# An antibody interface on a molybdopterin synthase sulfur carrier

The target is the sulfur carrier subunit of molybdopterin synthase from Planctomycetaceae, a small protein of molybdenum cofactor biosynthesis. The site spans several of its strands, the adjoining loops and a little helix. The binder is an antibody Fv, with its heavy and light chains each numbered sequentially.

Target sequence: MKVHLTLFAAAQELAGAKTIELDFEQEQINLHELRSALTEKFPAMSALAPHLLFAAGTDYLPPESIITDGDQLVCFPPVSGG

Starting binder: VH: EVKLHQSGAELVNPGASVKISCKAPGYTFTLNLIEWVKQRPGHGLEWIGEILEFVGLTNYNEKFKDKATFTADTSSNTAYMQLSSLTSDDSAVYYCAKFDSAYWGQGTTVTVSS VL: DIELTQSPSSMYASLGERVTITCKASQDVGGFLNWFQQKPGKSPKTLIYHAKKLQDGVPSRFSGSGSGQDYSLIISSLEFEDMGIYYCLQDYRTPDTFGGGTKLELK

Predicted complex (target, then binder):
């Protein structure tokens, strides 16, 4: 299956791209698997990946979220108001 | 038909500022990634930048970072682009869009008087 | 910035003809290439996203192909309402960039 991410801030910088596609053999994955795939594809994200926030359409994805083929997500680090 | 609604046409003097609004009907919340695009006759389409409404993160085309400022009001699901220090080169149609949903605003014509 | 070069810049075609418009990127854009149609006085309309995916409500005579740096928009059988200007866009790397456009006119 395929997952599309639009990356912001440090996540974009460390990936060297604004948008990325991740491929998985499974039909569905959770956020832990998504973070692991990001770290594998972009080793420079190792320190950032545990702190990344993910969202789709409505609000932040909770830790137990299931992600399936063709999902379009946004991904960004925690941001401060100032 | 039109999924994003933009504010009306602006006729303004050089040196002034304008603020264009872009409202997504039917949404009460969301992480809306709103794109802003400029179109002048003979110049095609230019990407100005984008804002992720919920969190306020922005990406600006460097060409426009001193011209355009993006803000958003998540309670009304409305994005804004302010254009400052207007010149005749800023006379254009400005669009907001959500590329991931194929929504485009109807466009806002800004005319800077000469 | 990633440059997108569209070819041709303009063309004439007959009803029922197969039309191909190309978009060449200065770098690999990873399939993050989109196609839009714009008719005079109207907002752009998304036709194809992620190189090959047809947007809901777009006629099946439109298709996209390509990967890497080389992408095409195909109209299998031209209809009268297909006249207008076609743009490609990459959103792989900031800043997003549009191609220069292809004007499609009826012969």
């Amino acid at each position: 299956m395929k997952v599309h991410l639009t990356l912001f801030a440090a996540a974009q910088e460390l990936a060297g791209a604004k948008t990325i596609e991740l491929d998985f053999e499974q039909e569905q994955i959770n956020l832990h698997e998504l973070r692991s795939a990001l770290t594998e594809k972009f080793p420079a994200m190792s320190a950032l990946a545990p702190h990344l926030l993910f969202a789709a359409g409505t609000d932040y994805l909770p830790p137990e979220s299931i992600i399936t083929d063709g999902d379009q997500l946004v991904c960004f680090p925690p941001v401060s108001g100032g | 038909e039109v999924k994003l609604h933009q504010s009306g046409a602006e006729l303004v003097n050089p040196g002034a500022s304008v603020k264009i609004s872009c409202k997504a009907p039917g949404y009460t919340f969301t992480l809306n990634l709103i794109e802003w695009v400029k179109q002048r006759p003979g110049h095609g389409l230019e990407w100005i930048g984008e804002i992720l409404e919920f969190v306020g993160l922005t990406n600006y085309n460097e060409k426009f970072k001193d011209k355009a400022t993006f803000t958003a009001d998540t309670s009304s699901n409305t994005a804004y682009m302010q254009l400052s220090s207007l010149t005749s080169d800023d006379s254009a149609v400005y669009y907001c869009a959500k590329f991931d949903s194929a929504y485009w605003g109807q466009g806002t014509t800004v005319t800077v008087s000469s | 910035d990633i440059e997108l070069t569209q070819s041709p810049s303009s063309m004439y075609a007959s009803l029922g003809e197969r039309v191909t418009i190309t978009c060449k990127a200065s770098q690999d854009v990873g399939g993050f290439l989109n196609w839009f149609q714009q008719k005079p006085g109207k907002s752009p309309k998304t036709l194809i996203y992620h190189a090959k995916k047809l947007q809901d409500g777009v006629p099946s005579r439109f298709s996209g192909s390509g990967s890497g740096q080389d992408y095409s928009l195909i109209i299998s059988s031209l209809e009268f309402e297909d006249m207008g200007i076609y743009y490609c866009l990459q959103d792989y790397r900031t800043p997003d960039t549009f191609g220069g456009g292809t004007k499609l006119e009826l012969k």

At the start, the heavy chain covers a hydrophobic face containing target F8, V74 and F76, while the light chain lies along target residues G16 to E21. Every structure and binding change here is a computational prediction, not an observation. Each mutant is compared with the template, the best design so far, and its edits are carried forward only if it becomes the new template.

## The flanks: target Q12 and the loop around T58

The heavy N59Q mutant's affinity is estimated to be close to that of the template. In CDR-H2, the asparagine only grazes target F8, Q12 and K18, and the longer glutamine grazes just Q12. Heavy E50 also stops packing against target K18. Exchanging one loosely engaged amide for another seems to matter little.

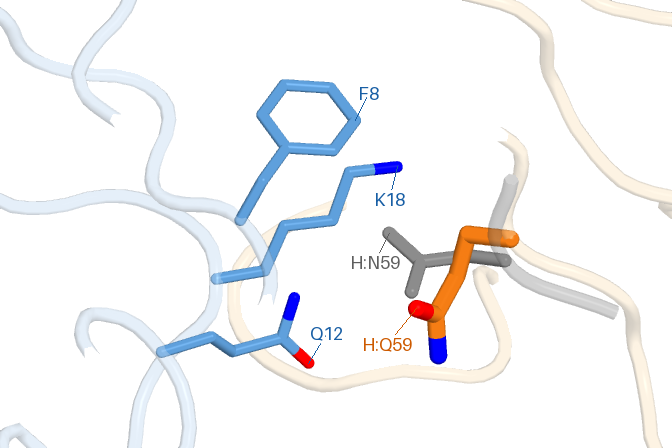
Heavy N59Q near target F8, Q12 and K18, with the old side chain gray, the new one orange and the target's residues blue. Throughout, dashed lines are the polar contacts of just the one model drawn; some don't hold up in repeat predictions, and the text doesn't count them.

Think of heavy F29L as a neutral edit for predicted binding. The CDR-H1 phenylalanine rests against target T58, whereas the smaller leucine makes no lasting contact. The ring apparently contributes little.

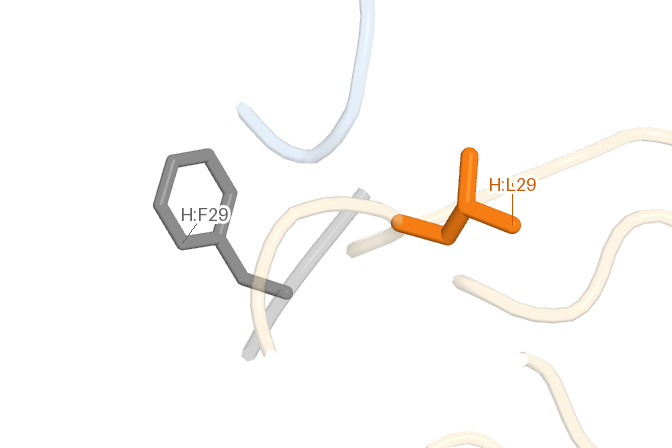
Heavy F29L, with the old binder laid onto the new pose and no target residue close enough to be drawn.

The light T94I mutant is expected to keep the affinity of the template. This CDR-L3 threonine hydrogen-bonds to target Q12. Isoleucine has no hydroxyl and instead packs against target Q12 and K18, while heavy E50 gains contact with target F8. The added packing may offset the lost bond.

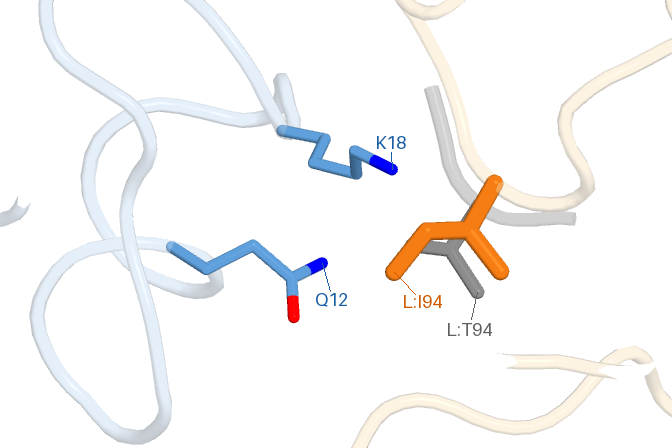
Light T94I beside target Q12 and K18.

Were the binder to take on heavy L31F, the predicted result would be an improvement in binding. The CDR-H1 leucine touches only target A55. Phenylalanine keeps that contact and spreads across target G57, T58, D59 and Y60, and its backbone hydrogen-bonds to that of G57. The broad ring probably fills space that leucine leaves open. This mutant becomes the template.

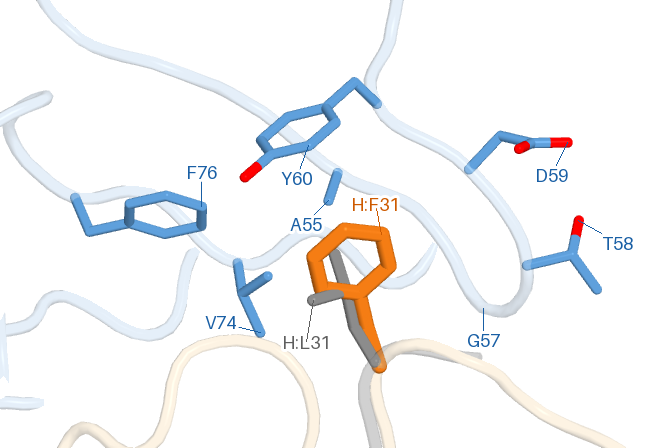
Heavy L31F with target A55, G57, T58, D59, Y60, V74 and F76.

Now, when it comes to heavy F29T, modelled binding stays where it was. In the current template the phenylalanine lies against target G57, and threonine touches both G57 and T58. Together with the leucine mutant, this suggests that the position does not need a ring.

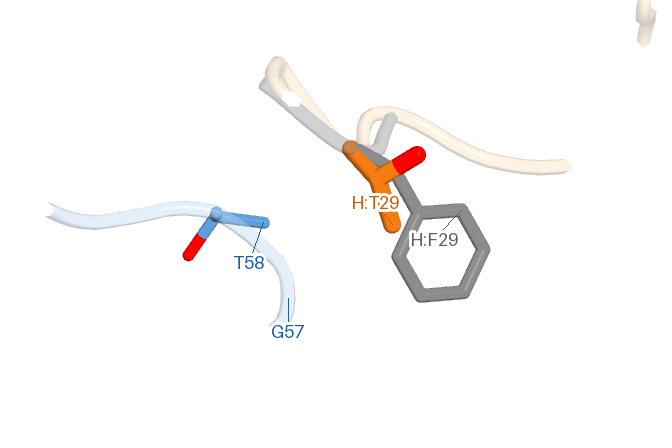
Heavy F29T next to target G57 and T58.

## CDR-H2 and CDR-H3

The heavy E50Y/L57F mutant's affinity is estimated to be about that of the template. Both positions are in CDR-H2. Tyrosine gives up the glutamate's salt bridge to target K18, but still packs there, reaches target F8 and hydrogen-bonds to Q12. Phenylalanine keeps the leucine's contacts with target F8 and F76 and adds A9. Elsewhere, heavy E35 and light T94 engage target K18, and heavy L52 loses target V74. Gains and losses may cancel.

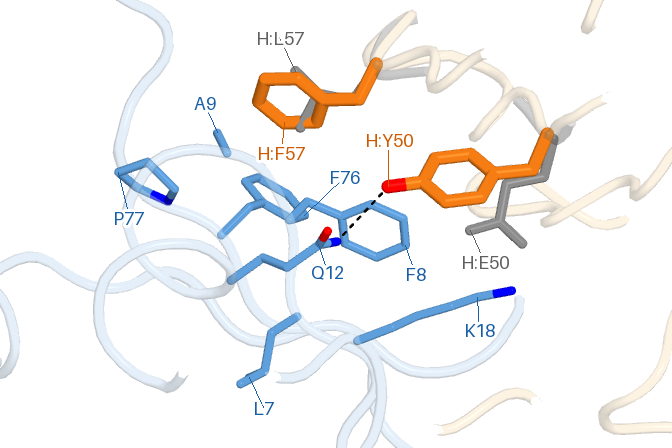
Heavy E50Y/L57F among target L7, F8, A9, Q12, K18, F76 and P77.

Think of heavy N59L as a large downgrade to predicted binding. In this template, unlike the starting design, the asparagine hydrogen-bonds to target Q12. Leucine cannot, and merely brushes target Q12 and K18. Heavy E50 loses its packing on target K18, but that also happens with the harmless glutamine, so the missing polar group is the likelier cause.

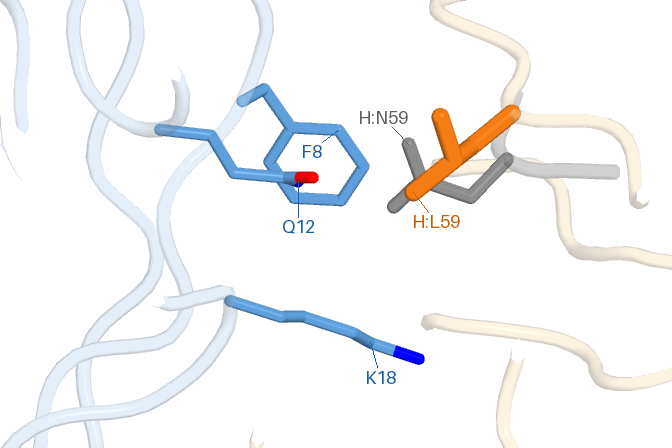
Heavy N59L with target F8, Q12 and K18.

The heavy D100N mutant should, by prediction, retain the template's affinity. The CDR-H3 aspartate hardly reaches target Q72, while asparagine hydrogen-bonds to it. Light H50 also gains a hydrogen bond to target H4. Such bonds may do little more than replace bonds to water.

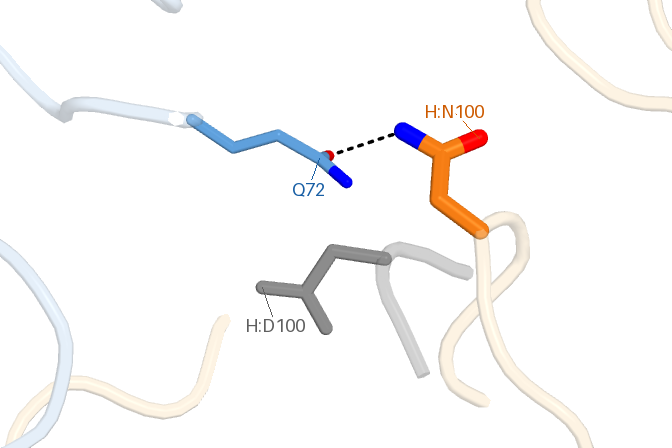
Heavy D100N facing target Q72.

## The hydrophobic face and the strand at target T19

Were the binder to take on heavy V55E/light F32N, the computed result would be a loss of binding. In CDR-H2, the valine packs against target F76. Glutamate keeps that contact, packs against and hydrogen-bonds to target Y60, and makes a backbone bond with target G82. Heavy N59 gains contact with target F8.

In CDR-L1, the phenylalanine covers target H4, T19, I20 and E21, but asparagine reaches only T19, bonding to its backbone. Either the charge beside an aromatic surface or the lost ring could be responsible, and this mutant cannot separate them.

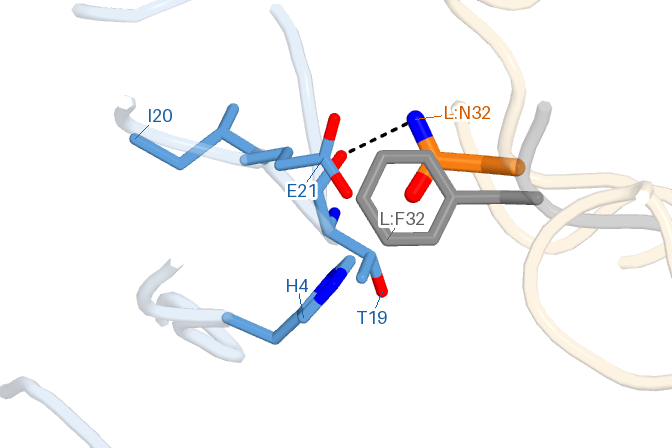
Light F32N with target H4, T19, I20 and E21.

When it comes to heavy V55D, modelled binding gets much worse. Aspartate hydrogen-bonds to target Y60 but abandons the valine's packing against F76, and heavy N59 again picks up target F8. A carboxylate is costly to strip of water, and the new bond probably cannot repay that. Glutamate's longer chain keeps the F76 contact, which may explain the milder loss in the preceding double mutant.

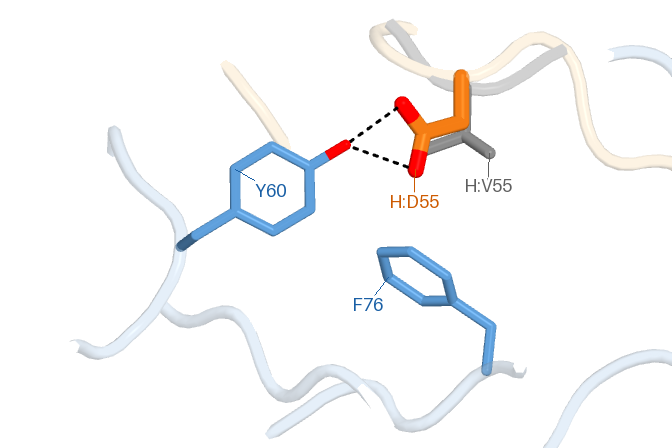
Heavy V55D beside target Y60 and F76.

The light Y92N mutant's affinity is estimated to be level with the template's. This CDR-L3 tyrosine leans on target A17, and its backbone pairs with that of target K18 and T19. Asparagine loses the A17 contact, preserves the pairing and adds hydrogen bonds to the backbone and side chain of T19. The main chain seems to matter more here than the ring.

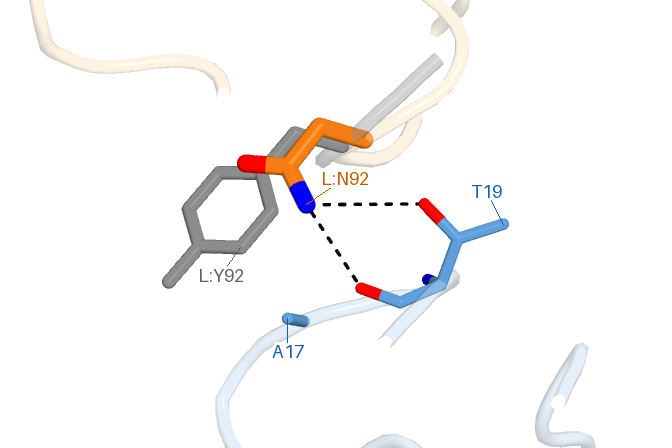
Light Y92N near target A17 and T19.

Think of heavy N59F as a severe downgrade to computed binding. The asparagine's hydrogen bond to target Q12 disappears, and the ring scarcely touches that residue. New contacts with target K18, a salt bridge from heavy E35 and packing from light T94, do not rescue it. With both hydrophobic replacements faring badly and glutamine tolerated earlier, the position appears to need a polar group.

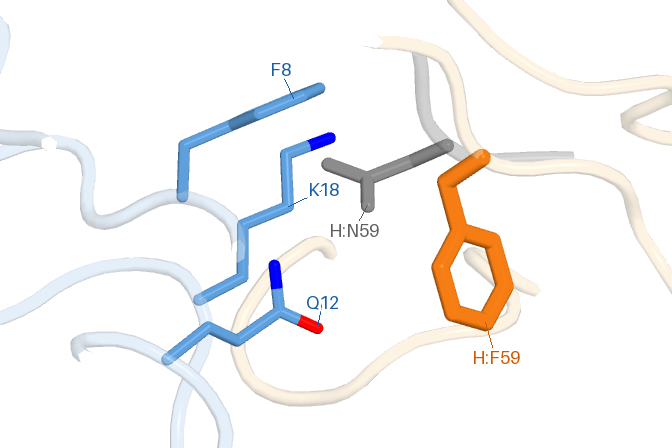
Heavy N59F with target F8, Q12 and K18.

The light H50Q/D91Q mutant is predicted to keep the template's affinity. In CDR-L2, glutamine packs against target H4 as the histidine does, and adds a hydrogen bond to it. In CDR-L3, the new glutamine retains the aspartate's bond to target T19. That bond comes from the binder's backbone, which plausibly lets the side chain vary.

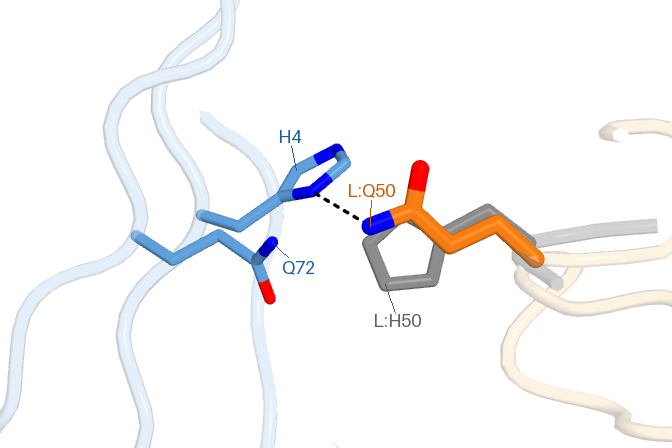
Light H50Q beside target H4 and Q72.

Were the binder to take on heavy L52F, the expected result would be weaker binding. The CDR-H2 leucine sits among target F8, V74 and F76. Phenylalanine keeps F8 and V74 but trades F76 for A55. Heavy F31 then loses target A55 and T58, along with its backbone bond to G57. Heavy F54 gains target T58 and D59, and heavy V55 gains target Y60, evidently without making up the difference. The new ring seems to crowd heavy F31 out of place.

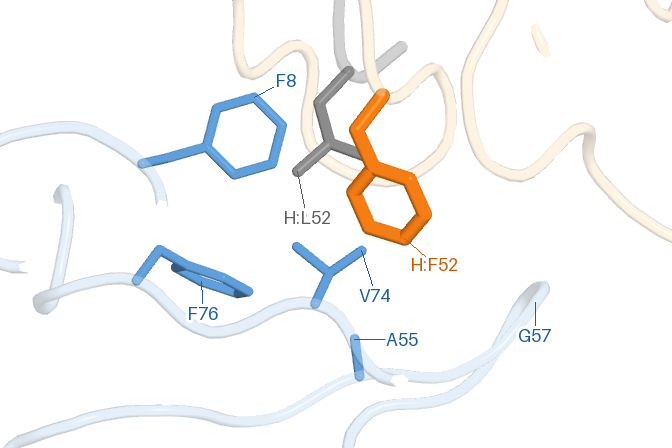
Heavy L52F among target F8, A55, G57, V74 and F76.

## The loops at target K18 and G57

Now, when it comes to heavy E50Y alone, predicted binding is unchanged. Tyrosine again replaces the salt bridge with packing against target F8 and K18 and a hydrogen bond to Q12. Heavy L52 loses target V74, light T94 touches target K18, and heavy E35 forms a salt bridge with that lysine, perhaps standing in for the lost glutamate. Since the earlier double mutant is also neutral, heavy L57F appears to add little.

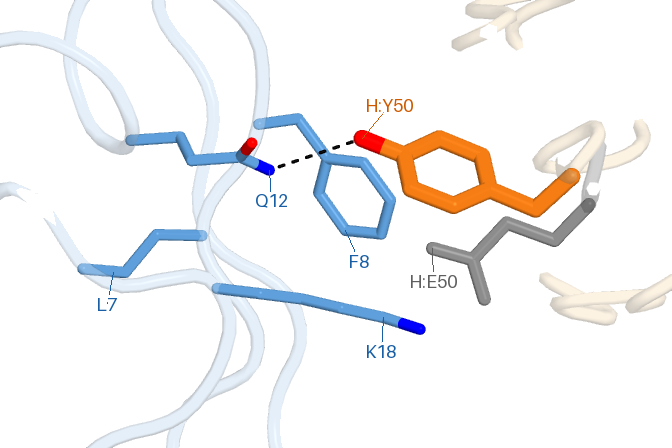
Heavy E50Y with target L7, F8, Q12 and K18.

The heavy T30G mutant's affinity is estimated to be higher than that of the template. The CDR-H1 threonine makes a backbone-to-backbone hydrogen bond with target G57 and also bonds to the backbone of T58. Glycine only skims both, so the contacts do not explain the gain. Its flexibility might let the loop settle more comfortably around heavy F31. This mutant becomes the template.

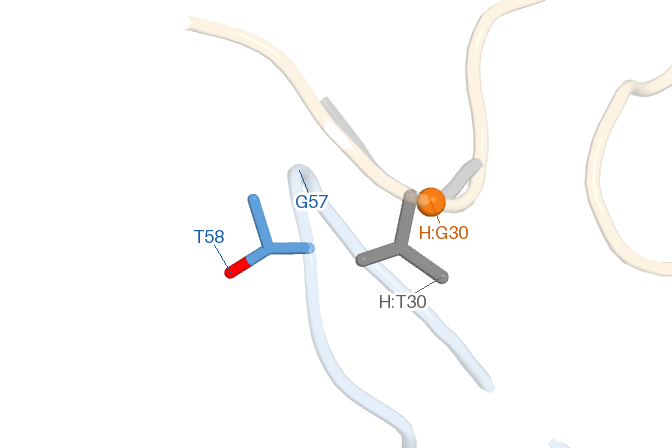
Heavy T30G beside target G57 and T58.

Think of light Y92H/R93K as an upgrade to predicted binding. In CDR-L3, histidine gives up the tyrosine's contact with target A17, keeps the backbone pairing with K18 and T19, and adds a bond to the T19 backbone. Lysine drops the arginine's hydrogen bond to the backbone of target G16 and packs against A17 instead. Light H50 also gains a bond to target H4. The pair may fit this edge more closely, though neither edit can be credited alone. Both are carried forward.

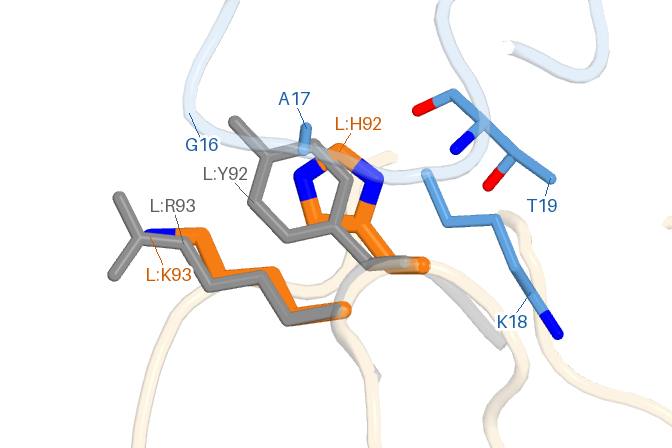
Light Y92H/R93K along target G16, A17, K18 and T19.

## What the target wants

The best design combines heavy T30G/L31F with light Y92H/R93K. It is predicted to bind far better than the starting design, and its interface is modelled with confidence.

Final binder: VH: EVKLHQSGAELVNPGASVKISCKAPGYTFGFNLIEWVKQRPGHGLEWIGEILEFVGLTNYNEKFKDKATFTADTSSNTAYMQLSSLTSDDSAVYYCAKFDSAYWGQGTTVTVSS VL: DIELTQSPSSMYASLGERVTITCKASQDVGGFLNWFQQKPGKSPKTLIYHAKKLQDGVPSRFSGSGSGQDYSLIISSLEFEDMGIYYCLQDHKTPDTFGGGTKLELK

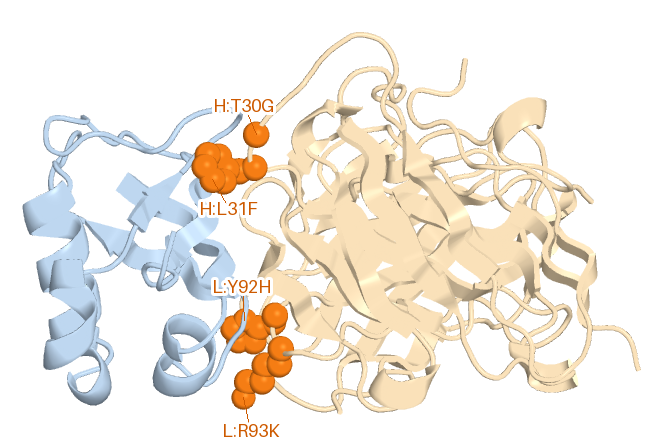
The whole final complex, with the target pale blue, the binder pale orange and the side chains that differ from the start as orange spheres.

On the hydrophobic face, the predictions favor nonpolar side chains of the right size. Heavy L33, L52, V55 and L57 cover target F8, V74 and F76 between them. Heavy 31 suits a phenylalanine that spreads over the target's A55 to Y60 stretch, with glycine beside it at heavy 30. Avoid a second ring at heavy 52 and an acid at heavy 55.

At the polar margin, they favor an amide at heavy 59, facing target Q12, and strongly disfavor leucine or phenylalanine there. Target K18 pairs with heavy E50 and light D96, although tyrosine is tolerated at heavy 50.

Along the strand at target T19, the favored designs keep the backbone bonds from light 91 and 92, with histidine and lysine together at light 92 and 93. They also retain the broad ring of light F32, whose worth is not tested alone. Heavy 29, heavy 100 and light 94 accept the replacements tried, and an extra hydrogen bond is not in itself enough to improve predicted binding.